# Mutating a minibinder against a glutaredoxin-like protein

A tryptophan, the only one in the target, sat on a helix beside the strands of the binding site. The target was a vertebrate glutaredoxin-like protein, and its partner was a 65-residue minibinder with one strand and two helices. None of these binders was made or assayed, so all structures and outcomes are predictions.

Target: MKSGSRSCRDCDKREDPCPLCDEAKEVLKPYNNRFILQEVDITLPENAAWYERYKFDIPVLHLNGQFLMMHRVNISKLEKQLLKLEQQGAGG

Starting binder, the first running best: QKPPYLQMNGILPETNEEMIKMYEEFLEDVEDMKDELSEEEYAREKEYGERKKEEYEKKLEEEKQ

Predicted structure:
């Protein structure tokens, strides 16, 4: 269970570290059964160097470790790449 | 049949060539999605991608020396 205690006033004042990441996750929801999402928490201290380097590029998306897109989600591109991988199951 | 992993953030490209390729792909996406962007957004995204690509092209040239 992932519940934390916080007030509604704090929710209103909290800056979203990546609004485009949130939008991307919404756009990706219909495809959640076609990939396993691995999201890195960019607010953790161990990711601070990565965040400072790419904060104007986030979200940065890789598919099986290969760079796919950044910043905004191109769903047409995602669908093509998912279909390609699904068809390659026998061959590589 | 394993579904692929979609990694959001945290992956660090290993080479300047990979960084150049990332910004090349970004620029292609900006052109592909141009109708979804305002003129100001398009200009800003394009300038950003071109500047970053050039930045890493310079780093790659420095590697060759």
């Amino acid at each position: 269970m992932k519940s934390g205690s916080r007030s509604c006033r704090d929710c209103d004042k909290r800056e979203d570290p990546c609004p485009l990441c949130d939008e991307a996750k919404e756009v990706l929801k219909p495809y959640n059964n076609r990939f396993i999402l691995q999201e890195v928490d960019i607010t953790l201290p161990e990711n601070a160097a990565w965040y400072e380097r790419y904060k104007f590029d986030i979200p940065v998306l890789h598919l099986n470790g290969q760079f796919l897109m950044m910043h905004r989600v191109n769903i047409s591109k995602l669908e093509k790449q998912l279909l390609k991988l699904e068809q390659q199951g026998a061959g590589g | 049949q394993k579904p692929p992993y979609l990694q959001m953030n945290g992956i660090l490209p290993e080479t300047n060539e990979e960084m150049i390729k990332m910004y090349e792909e970004f620029l292609e996406d900006v052109e592909d999605m141009k109708d979804e962007l305002s003129e100001e957004e398009y200009a800003r995204e394009k300038e950003y991608g071109e500047r970053k690509k050039e930045e890493y092209e310079k780093k790659l040239e420095e590697e060759k020396q």

1. Q7H and M8H changed the binder's strand, where Q7 touched target Q38, H62 and G65, and M8 lay against target C21, K25, L37, E39, P59 and L61. The mutant was predicted to underperform the running best by far. Both histidines kept the backbone pairing, but side-chain hydrogen bonds to Q38 and G65 and packing on L37 and P59 vanished. Either mutation could have been responsible.

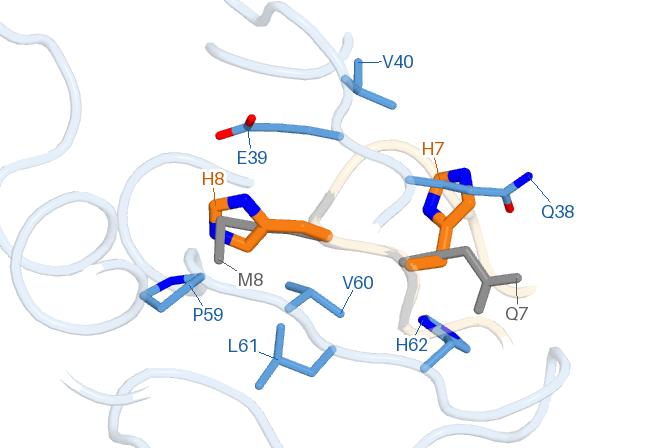
Q7H and M8H near target Q38, E39, P59 and H62, with old side chains gray, new ones orange and target residues blue. Throughout, dashed lines are the polar contacts of just the one model drawn; the text counts only contacts that most of the models share.

2. D29N removed a charge from the first helix, where D29 formed a salt bridge with target K77. Here the mutation raised predicted binding and was kept. N29 hydrogen-bonded to target N74 and the backbone of R72, suggesting that an amide, which can both donate and accept, suited this loop.

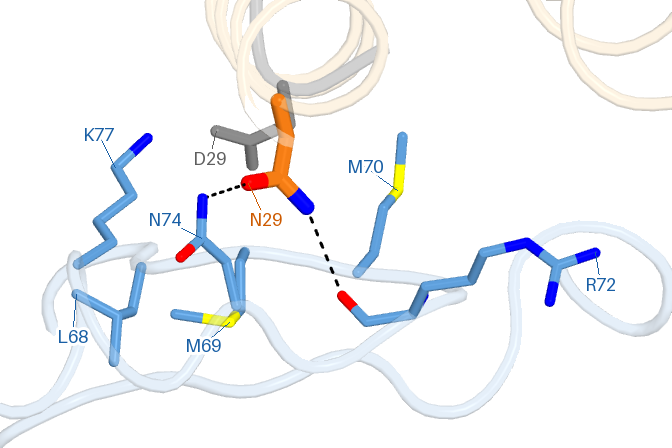
D29N near target R72, N74 and K77.

3. E14P replaced a loop residue that had no stable target contact. Modelled binding suffered, and the mutation was dropped. Proline made no lasting contact either, so the interface offered no explanation.

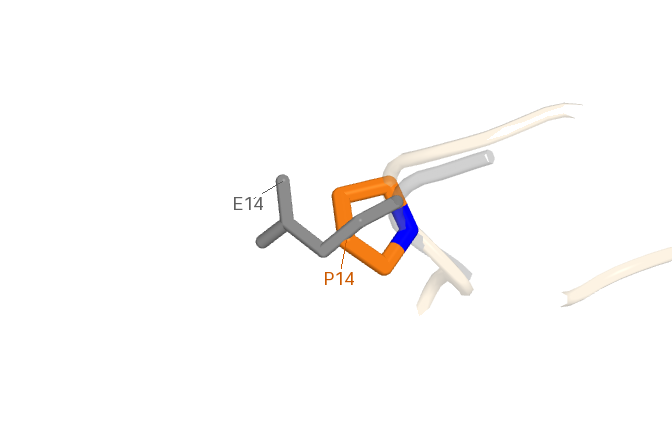
E14P, with no target residue close enough to show.

4. L6I was combined with E14P. The strand residue L6 nestled among target L28, F35, L37 and L63. Predicted binding was far worse than that of the running best. Isoleucine gained target L61 but lost L28 and L63. Since E14P alone cost less, the β-branched side chain probably fitted this pocket poorly.

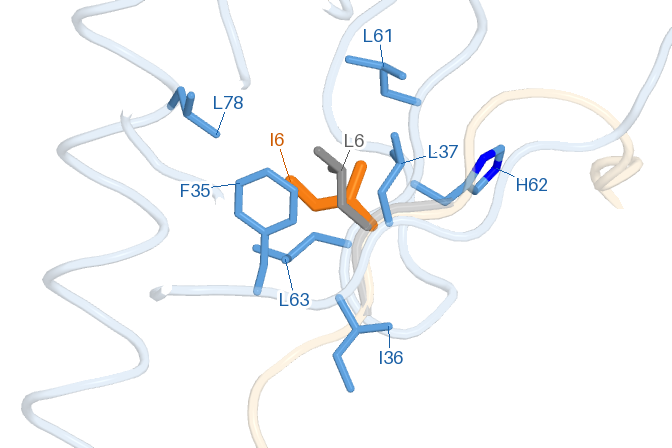
L6I near target F35, L37, L61 and L63.

5. M22I and M33F altered the first helix, where M22 touched target F67 and M70, and M33 touched R72. The prediction marked the pair as affinity-reducing. I22 kept both partners, and F33 added target V73 and N74, so the contacts did not account for the decline.

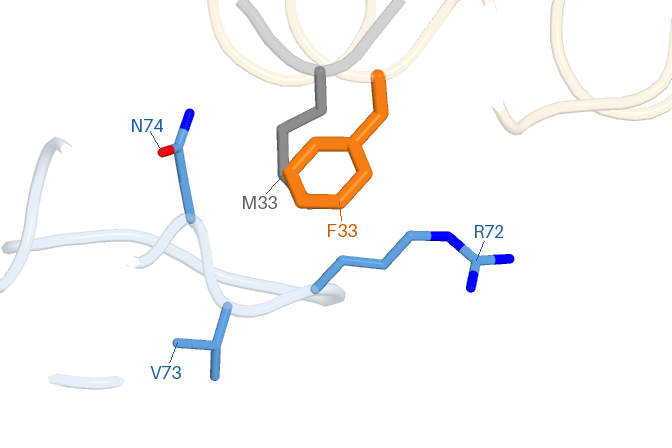
M33F near target R72, V73 and N74.

6. L6Q and E45Q replaced the pocket leucine and a second-helix glutamate salt-bridged to target R72. This binder was expected to fall far short of the running best. It could not be placed reliably on the target, leaving its contacts unknown. Burying a polar amide among hydrocarbons was one plausible cost.

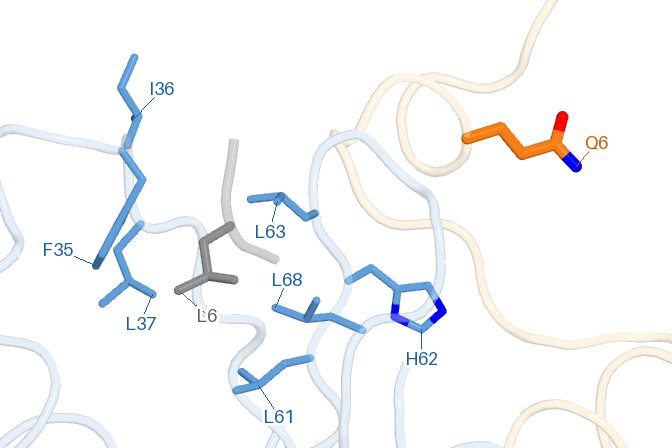
L6Q overlaid on the earlier design's pose, near target F35, L37 and L63.

7. Q1L changed the binder's first residue, which rested against target G89. Here the mutation kept computed binding steady and was not adopted. Leucine touched the same glycine, apparently offering nothing new.

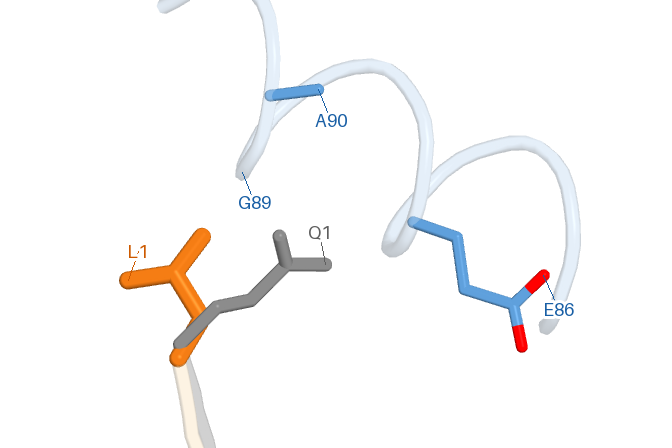
Q1L near target E86, G89 and A90.

8. G10I enlarged a loop glycine that grazed target V40 and W50, while Y42F changed a second-helix residue with no regular partner. Predicted binding suffered. I10 reached target Q38 and E39, and F42 stayed unengaged. Binder I11 lost its backbone hydrogen bond to W50, so a rearranged loop may have contributed.

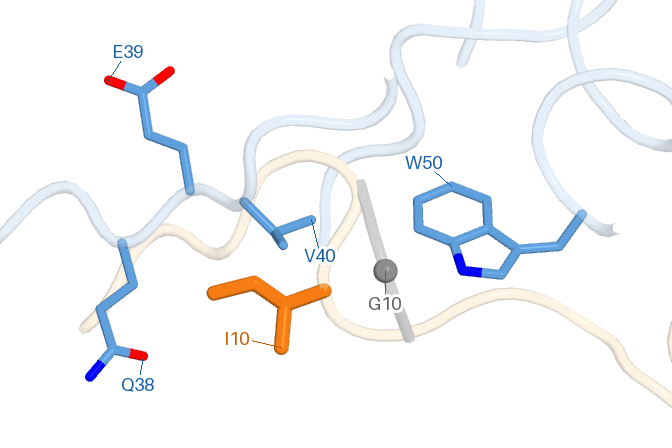
G10I near target Q38, E39, V40 and W50.

9. L6S shortened the pocket leucine, and I11V trimmed a loop residue that touched target H62 and bonded to W50. Computed binding was far worse than that of the running best. The binder shifted, S6 held no stable contact, and V11 paired with the backbone of target G65. An emptied pocket probably loosened the strand, although neither mutation was tried alone.

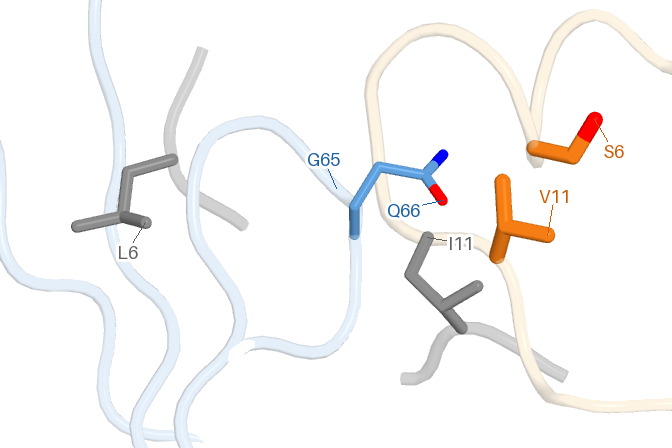
L6S and I11V near target G65 and Q66, with the earlier binder overlaid on the mutant's pose.

10. E25I replaced a first-helix glutamate that leaned on target F67 and formed a salt bridge with K77. It was predicted to be affinity-neutral and was left behind. Isoleucine retained only F67, implying that the salt bridge was dispensable or that hydrophobic packing made up for it.

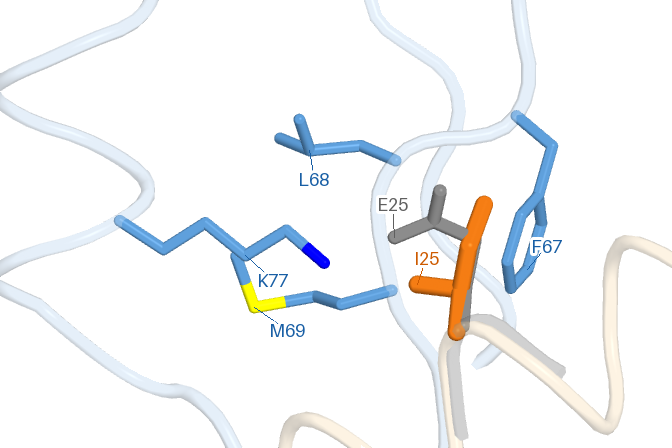
E25I near target F67 and K77.

11. Q7Y changed the strand glutamine touching target Q38, H62 and G65, and Y48I removed a second-helix tyrosine hydrogen-bonded to target D57. The mutant underperformed the running best in the prediction. Y7 lost the G65 bond and the H62 packing, while I48 lost steady contact altogether. Either loss might have mattered.

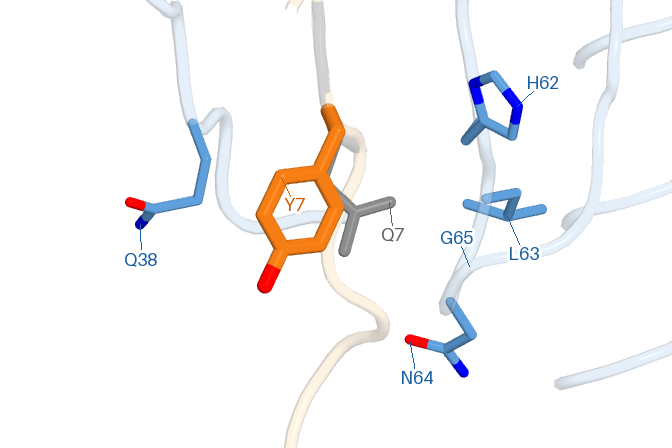
Q7Y near target Q38, H62 and G65.

12. Q1Y and M19Y replaced the terminal residue beside target G89 and a first-helix methionine lying against target Y54. Here the mutations lowered modelled binding. Y1 left G89, whereas Y19 kept its packing and added a hydrogen bond to Y54. These small changes gave no clear cause.

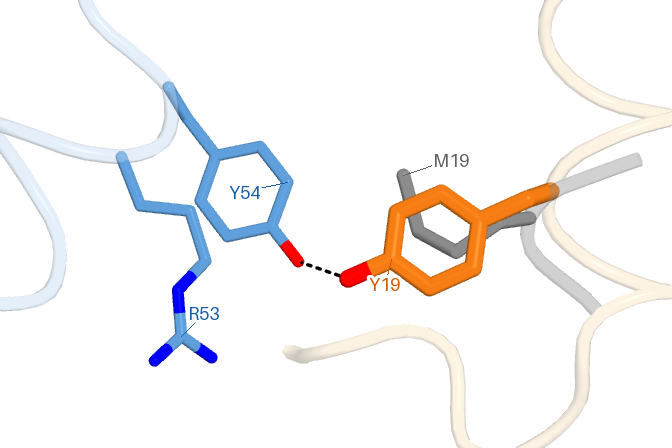
M19Y near target R53 and Y54.

13. P4W and N9W flanked the strand. P4 sat against target F35, L63 and L85, while N9 touched target I42 and W50 and hydrogen-bonded to the V60 backbone. Predicted binding suffered severely. No dependable arrangement of the complex emerged, perhaps because one or both tryptophans were too bulky.

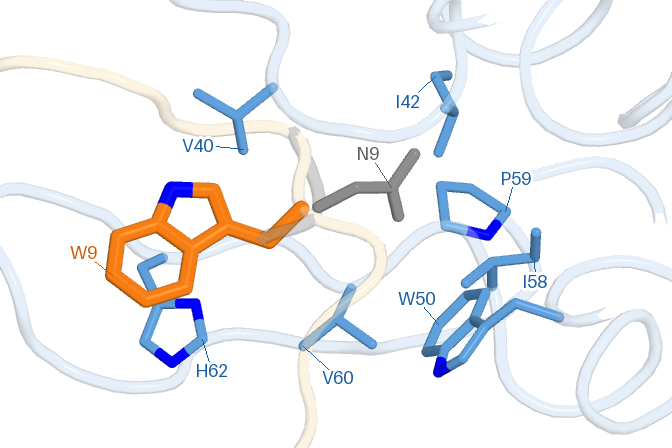
N9W near target I42, W50 and V60.

14. Y23K replaced a first-helix tyrosine that hydrogen-bonded to target D57 and pressed against both D57 and M70. Binding was expected to be worse than that of the running best. Lysine formed a salt bridge with D57 but lost M70, suggesting that a charge pair could not substitute for the ring's packing.

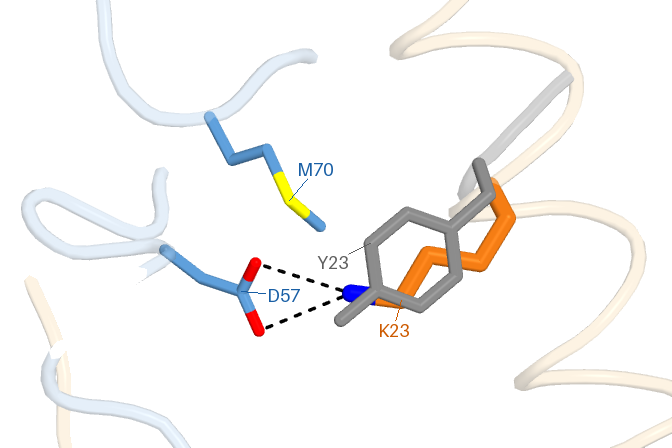
Y23K near target D57 and M70.

15. L12P changed a loop leucine resting on target W50, and F26H changed a first-helix ring touching target M70 and H71. This mutant was predicted to outbind the running best and took its place. P12 only brushed W50 and H26 kept just M70, but binder Q7 and E45 regained hydrogen bonds to target Q38 and H71, respectively. Those bonds or a stiffer loop may have helped, and neither mutation could be credited separately.

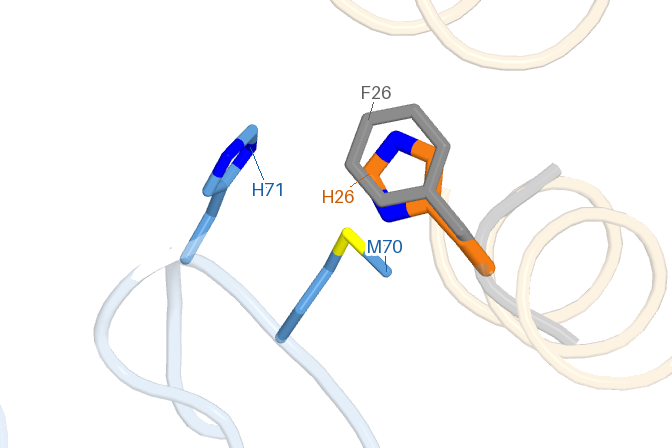
F26H near target M70 and H71.

16. N9F and I11F altered the loop, where N9 bonded to target V60 and touched I42, W50 and I58, and I11 touched target H62. Here the mutations sharply lowered predicted binding. F9 added target C18, C21 and V40, and F11 moved onto V40 and W50. The extra packing possibly failed to repay the loss of the asparagine side chain's bond to the V60 backbone.

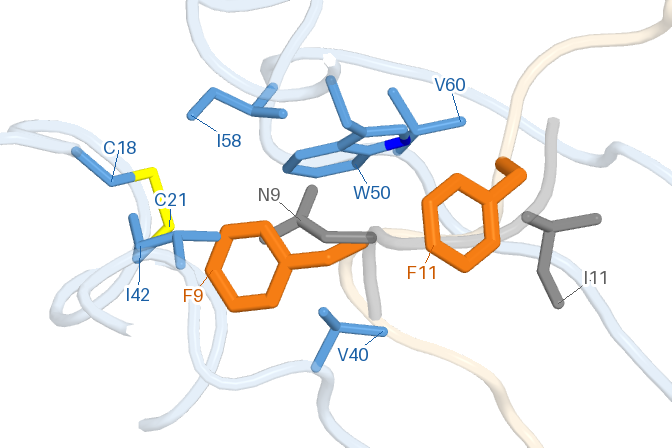
N9F and I11F near target C18, C21, V40 and W50.

17. Q7R replaced the glutamine hydrogen-bonded to target Q38 and G65, and Y23R replaced the tyrosine on target D57 and M70. Computed binding suffered greatly. R7 lost both side-chain bonds, while R23 formed a salt bridge with D57 and kept M70. As earlier mutants suggested, losing the glutamine's bonds, the aromatic ring or both was probably costly.

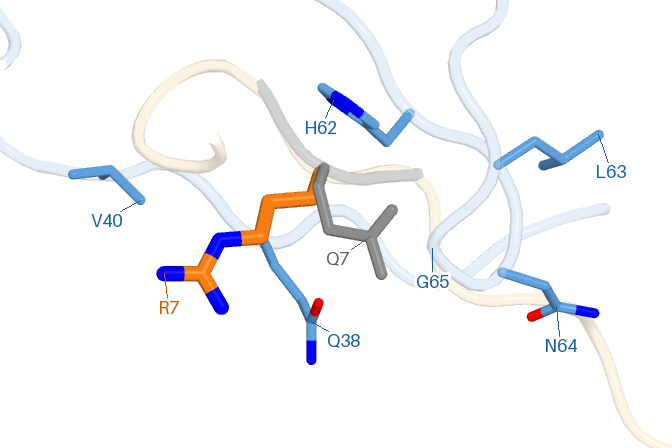
Q7R near target Q38, H62 and G65.

18. P13A changed a loop proline lying against target Y54, and Y23F removed the hydroxyl bonded to target D57. Predicted binding was better than that of the running best, and both mutations were kept. The A13 backbone hydrogen-bonded to Y54, plausibly because alanine has the amide hydrogen that proline lacks. F23 still touched target D57 and M70, so the hydroxyl seemed expendable, though the two effects were not separated.

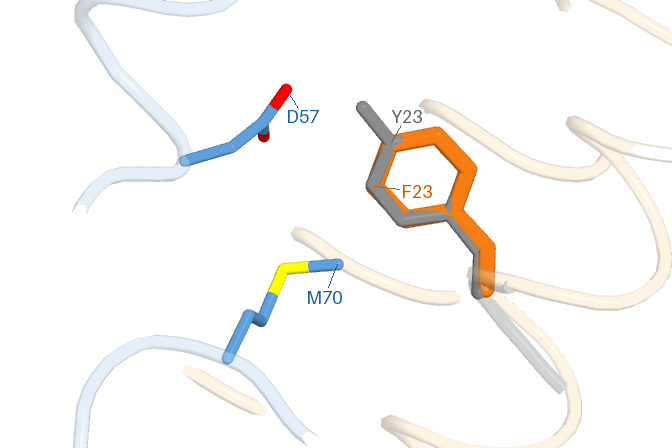
Y23F near target D57 and M70.

The best design overall carried L12P, P13A, Y23F, F26H and D29N. Its interface was modelled with confidence, and it was predicted to bind far better than the starting binder.

Final binder: QKPPYLQMNGIPAETNEEMIKMFEEHLENVEDMKDELSEEEYAREKEYGERKKEEYEKKLEEEKQ

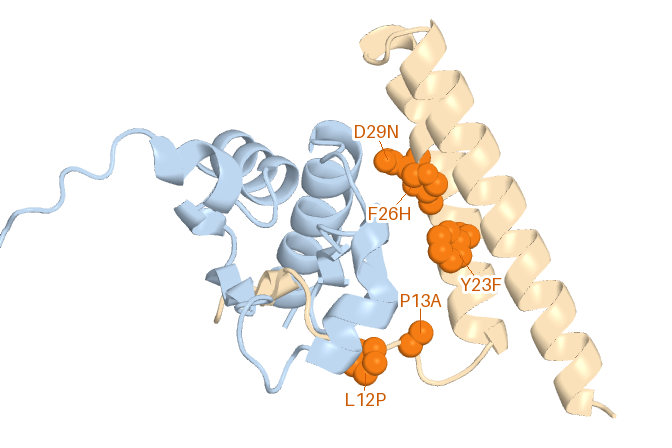
The final complex, with the target pale blue, the binder pale orange and side chains that differ from the start as orange spheres.

The predictions favored a binder whose strand paired with the target backbone and kept its original side chains. These were leucine at position 6 in the hydrophobic pocket, glutamine at 7 reaching target G65 and methionine at 8 against target P59 and L61, flanked by proline at 4 and asparagine at 9. Every mutant that changed these fared worse, although each carried two mutations. Along the first helix, the predictions favored an aromatic ring at 23 against target D57 and M70, and asparagine over aspartate at 29, even though its hydrogen bonds did not persist in the final model. Proline at 12 with histidine at 26, and alanine at 13 with phenylalanine at 23, were supported only as pairs. The changes to avoid, by the same predictions, were polar or β-branched residues at 6, bulky replacements at 9 to 11, proline at 14 and positive charge at 23.